Client: What is the target, and where does the binder sit?

Consultant: It is a ClbS/DfsB family four-helix bundle protein from Chloroflexota, possibly just one domain of it. The site is a mostly helical surface, which a 75-residue minibinder meets with its strands. All structures and outcomes here are computed, so even believable effects on binding remain unmeasured.

Client: The target's sequence is: MPKIQKDIFLARLMRERDKFELLLNRVGYTRRMTLKGVSGKWSIKDMLAHILAYELYIADRMNEILHGETYAPCRTQNALDAFLDEFGYPDFGSPLLDDDGPNEWVTEKYKNVPLEDVVAQELQAFASIIASFEKMSEEVLNQHNFFDRVANNTYRHYREHSSDIRRWLRSNTAYNRW

The starting binder is: MKLKELLNLEGVSMLQEGNSIFVLLSPENLKELIEEMKKVGAEKIEAEITDEGRAIADAEYSDENVQKFIDEIEQ

What about a mutant with I73->V and E74->N in the binder's third helix, where neither residue keeps contact with the target?

Consultant: It ties with the starting design in the prediction. The new side chains also stay off the target, so the start remains the baseline.

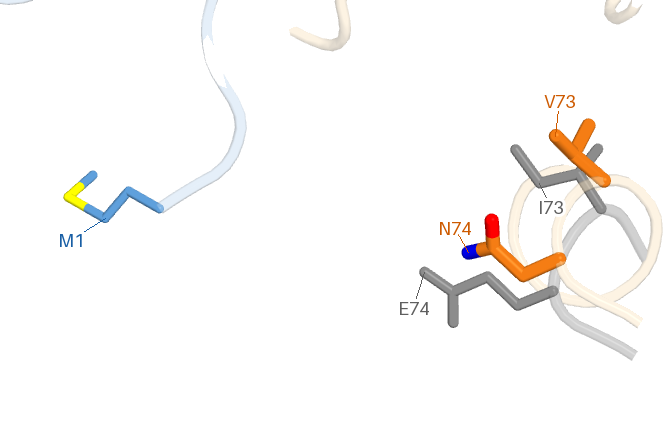
I73->V and E74->N with target M1; in close-ups, old side chains are gray, new ones orange and target residues blue. Throughout, dashed lines are the polar contacts of just the one model drawn; the text counts only contacts that most of the models share.

Client: And M14->F with E48->D? M14, on the first strand, grazes target I8, while E48, on the third, forms a salt bridge with target R15.

Consultant: There is no predicted change, and neither replacement is kept. F14 still only grazes I8, and the shorter D48 still reaches R15, although binder D58 loses its bridge to that arginine.

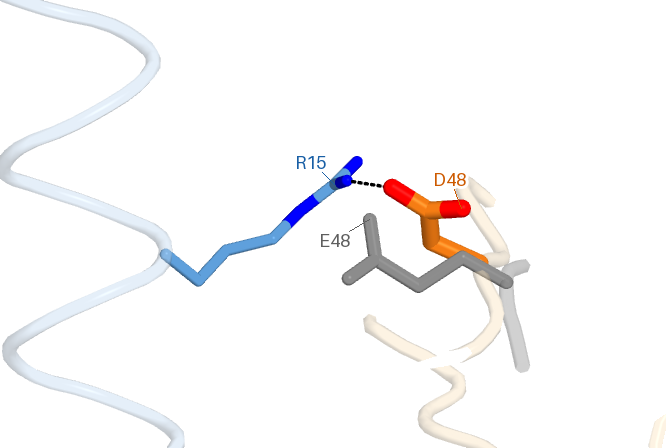
E48->D with target R15.

Client: What about M14->Y and E74->K, at those same glancing and noncontacting positions?

Consultant: This mutant draws level in silico, so the baseline stays. Y14 merely brushes target I8 and K74 finds no lasting partner, which probably explains why neither a ring nor a reversed charge registers.

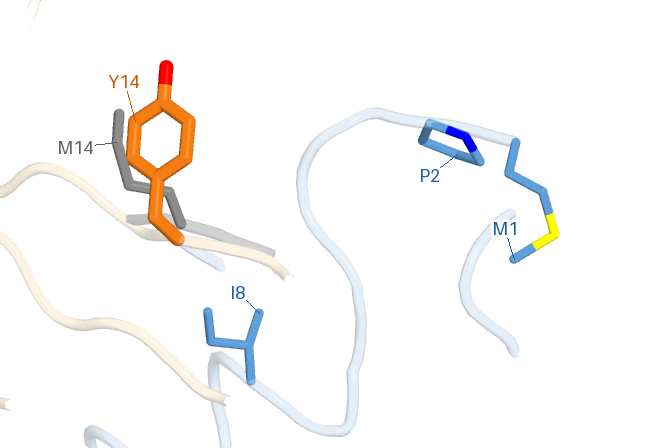
M14->Y with target M1, P2 and I8.

Client: On the first strand, E17 lies against target Y155 and pairs with R156. What does E17->Q do?

Consultant: It comes out behind in the prediction and is dropped. Q17 instead touches target F9 and hydrogen-bonds to R12, Y155 and the backbone of F147. Glutamine has glutamate's shape without its charge, so the new contacts apparently cannot make up for the lost R156 salt bridge.

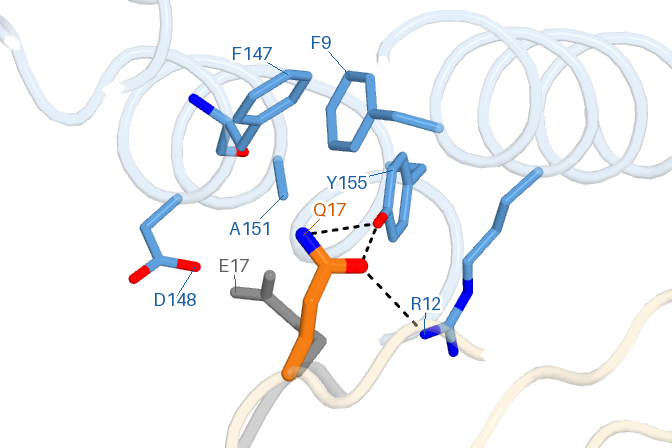
E17->Q, with the old binder laid onto the new pose, and target F9, R12, F147, D148, A151 and Y155.

Client: L24, on the second strand, rests against target D7 and I8. How does L24->F fare?

Consultant: It underperforms the baseline in silico and is set aside. The mutant cannot be placed reliably on the target. The ring may be too bulky here, but there are no dependable contacts to confirm that.

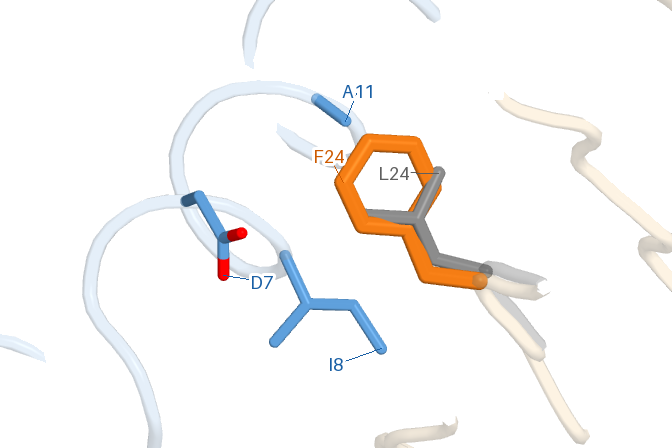
L24->F with target D7, I8 and A11.

Client: What about F22->A with E46->Q? F22, on the second strand, covers target I8, A11, R12 and R15; E46, on the third, bridges to R15 and K19.

Consultant: The predicted loss is large, and the baseline stands. Again the binder's placement is uncertain. Removing a central hydrophobic side chain and neutralizing an acid could each hurt, and this mutant cannot separate them.

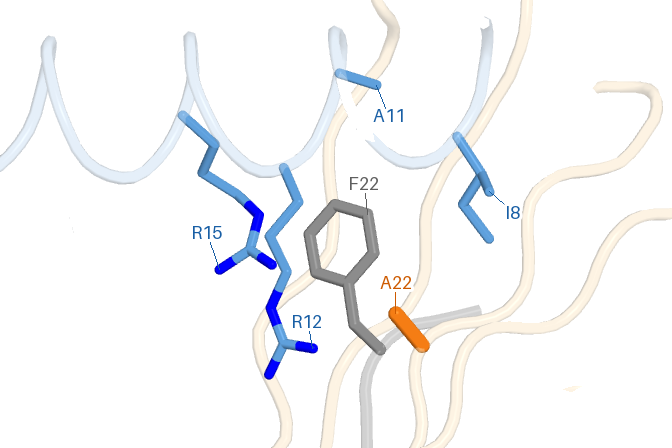
F22->A with target I8, A11, R12 and R15.

Client: And F22->L alone, on that same patch?

Consultant: That comes out ahead in the prediction and becomes the baseline. L22 nestles against target A11 and R12. Binder D58 adds salt bridges to R12 and K19 and is no longer close to the like-charged target E16, while binder E60 loses its bridge to R159. Leucine plausibly preserves hydrophobic contact while letting the nearby charges settle better.

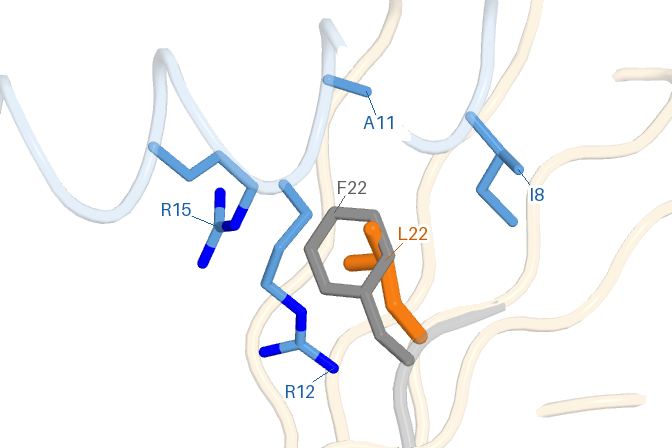
F22->L with target I8, A11, R12 and R15.

Client: Next is M14->W with L15->D, on the first strand. M14 skims target I8; L15 contacts I4, I8, F9 and R12, with a backbone hydrogen bond to R12.

Consultant: Together they outperform the baseline in silico, and both are carried forward. W14 still only skims I8. D15 keeps the I8 contact and forms a salt bridge with R12, which binder D58 relinquishes. That new pairing may outweigh the lost hydrophobic contacts, though neither replacement is tested alone.

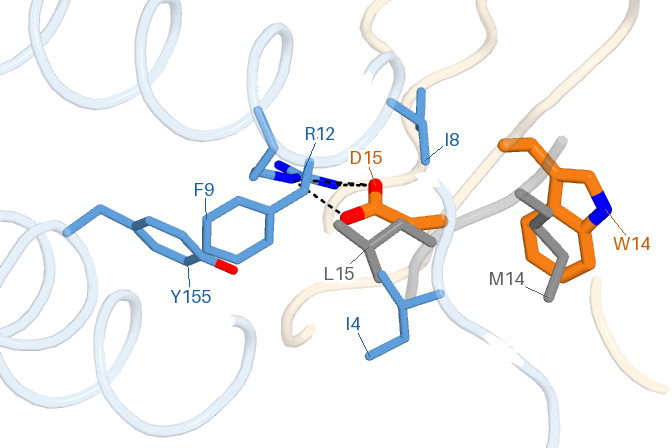
L15->D and M14->W with target I4, I8, F9, R12 and Y155.

Client: D58, on the fourth strand, now leans on target R15 and bridges to R15 and K19. What about D58->E?

Consultant: A predicted gain makes this the new baseline. E58 holds those partners and also reaches R12, while binder L22 picks up contact with R15. The extra methylene seems to let the acid span the basic cluster, outweighing its closeness to the negative target E16.

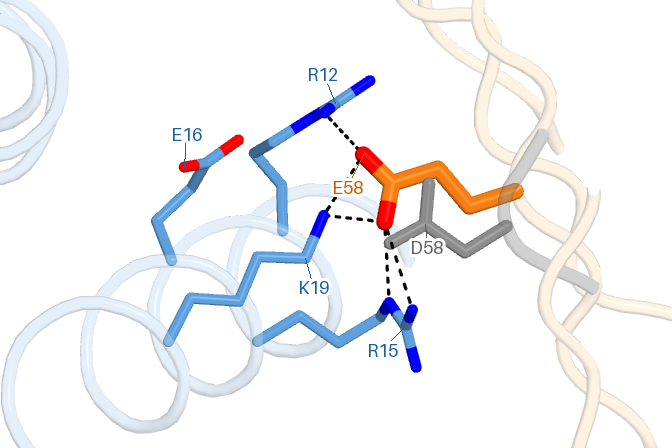
D58->E with target R12, R15, E16 and K19.

Client: Q16, on the first strand, has only fleeting contact with target R12. How about Q16->Y?

Consultant: The mutant comes out behind in the prediction, so Q16 stays. Y16 hardly meets R12 either. Binder D15 loses its packing against R12, while S13 gains a hydrogen bond to target Q5. These small shifts do not clearly explain the result.

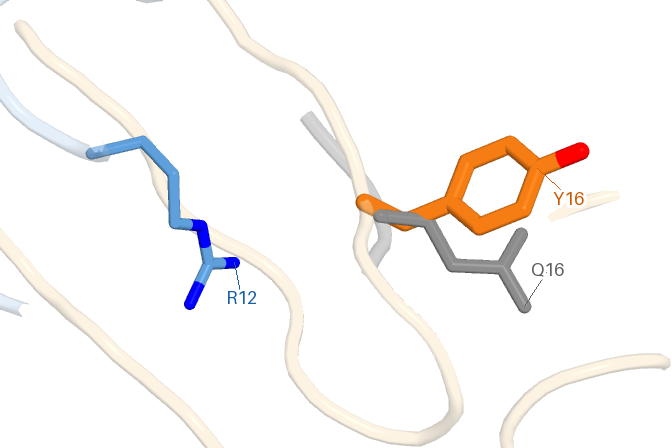
Q16->Y with target R12.

Client: And S62->T, in a binder loop with no lasting target contact?

Consultant: The prediction is essentially unchanged, as is the baseline. T62 also stays clear of the target, leaving its extra methyl group nothing there to engage.

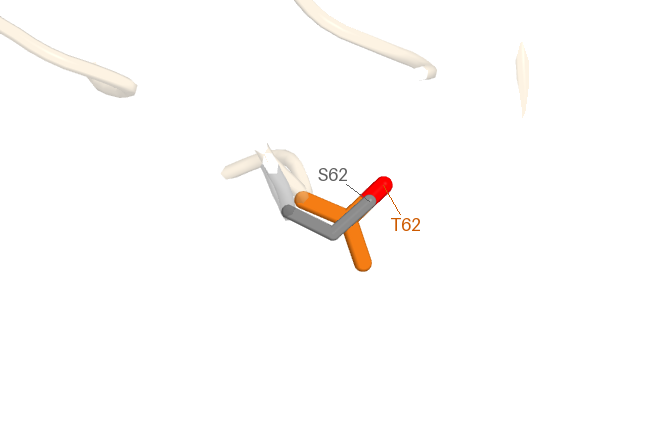
S62->T, with no target residue near enough to draw.

Client: What about L22->M with E58->D? L22 now touches target I8, A11, R12 and R15, and E58 pairs with R12, R15 and K19.

Consultant: It underperforms by a wide margin in silico, and both replacements are discarded. M22 loses contact with R15, D58 no longer reaches R12, and binder E17 slips off target R159. Shortening the acid undoes an earlier predicted gain and probably contributes; methionine's share is unknown.

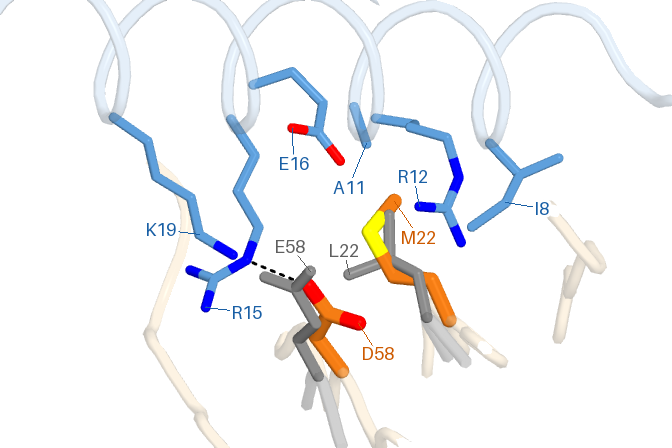
L22->M and E58->D with target I8, A11, R12, R15, E16 and K19.

Client: K44, on the third strand, has no steady partner on the target. What does K44->S do?

Consultant: It finishes even with the baseline in the prediction and is not kept. S44 has no partner either, suggesting that this positive charge matters little to the interface.

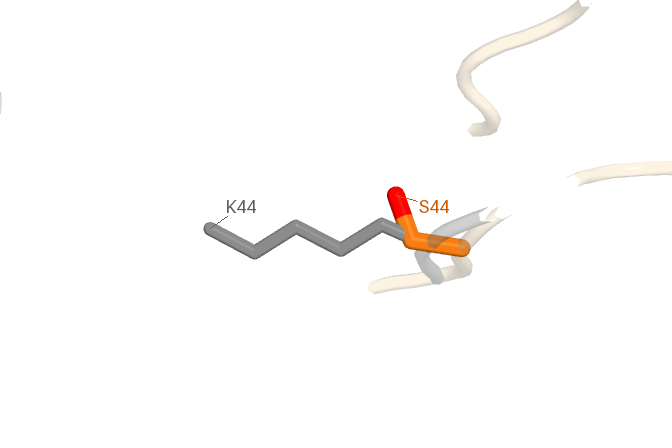
K44->S, with no target residue near enough to draw.

Client: And E17->G? E17 now lies against target R12, Y155, R156 and R159, hydrogen-bonding to Y155 and bridging to R156.

Consultant: That brings a large predicted loss, so E17 stays. G17 makes only a backbone hydrogen bond to R159. Glutamine forfeits the charge, and glycine forfeits the side chain's packing too, which likely explains the steeper drop.

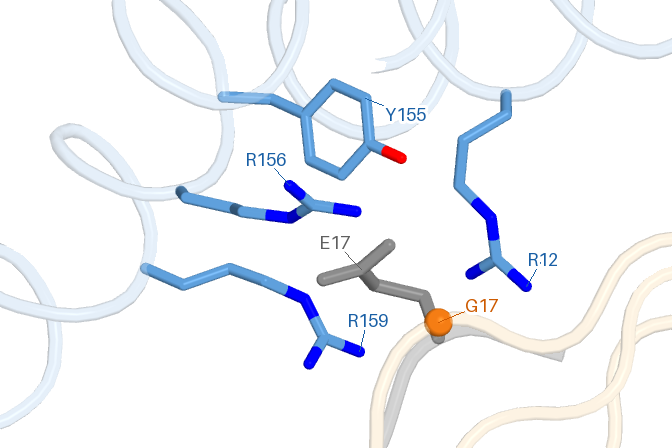
E17->G with target R12, Y155, R156 and R159.

Client: What about E46->A with E58->G? Both acids pair with target R15 and K19, and E58 also with R12.

Consultant: The mutant comes out far behind in the prediction, leaving the baseline in place. A46 and G58 scarcely reach R15. Binder E48 also loses its R15 bridge and E17 its hydrogen bond to Y155, though E60 picks up K19. The charge network appears to unravel, but the blame cannot be divided between the replacements.

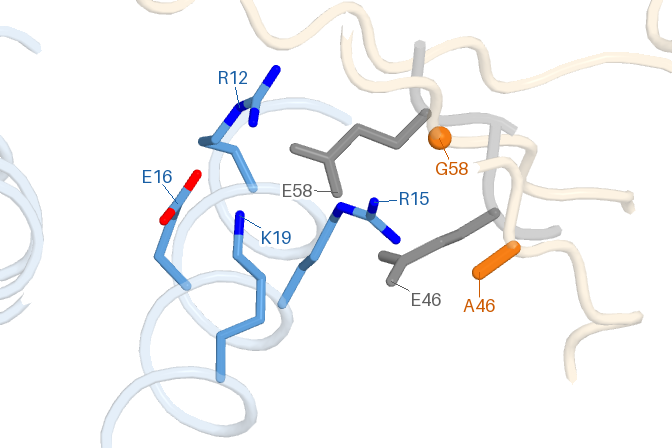
E58->G and E46->A with target R12, R15, E16 and K19.

Client: Which design is best overall?

Consultant: The one carrying M14->W, L15->D, F22->L and D58->E. It comes out far ahead of the start in the prediction, with a confidently modelled interface. Its sequence is: MKLKELLNLEGVSWDQEGNSILVLLSPENLKELIEEMKKVGAEKIEAEITDEGRAIAEAEYSDENVQKFIDEIEQ

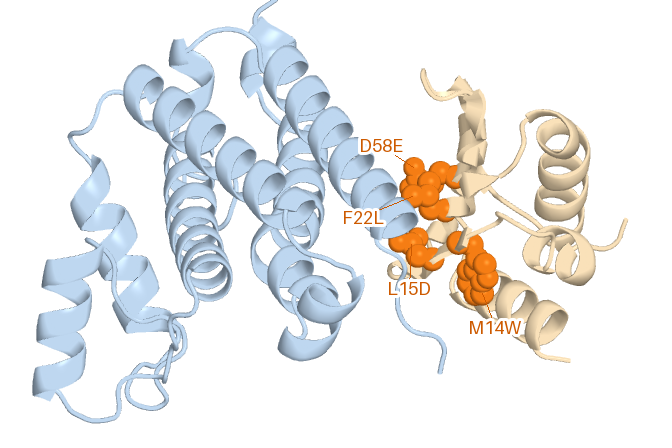
The final complex, with the target pale blue, the binder pale orange and side chains that differ from the start as orange spheres.

Client: So what does this target want from a binder?

Consultant: The predictions favor acids arranged around a modest hydrophobic center. At binder position 22, they prefer leucine to phenylalanine against target I8, A11, R12 and R15, with L24 alongside. They favor glutamate at 17, facing target Y155 and R156, and at 58, spanning R12, R15 and K19. Binder D15 pairs with R12, E46 with R15 and K19, E48 with R15, and R54 with target D7, while S13 and S20 hydrogen-bond to D7 and R12 respectively, though none of these is tested alone.

The predictions argue against removing the charge at binder position 17, shortening the acid at 58, stripping 46 and 58 together, or placing phenylalanine at 24 or tyrosine at 16. The replacements tried at 44, 62, 73 and 74, away from the interface, make little predicted difference.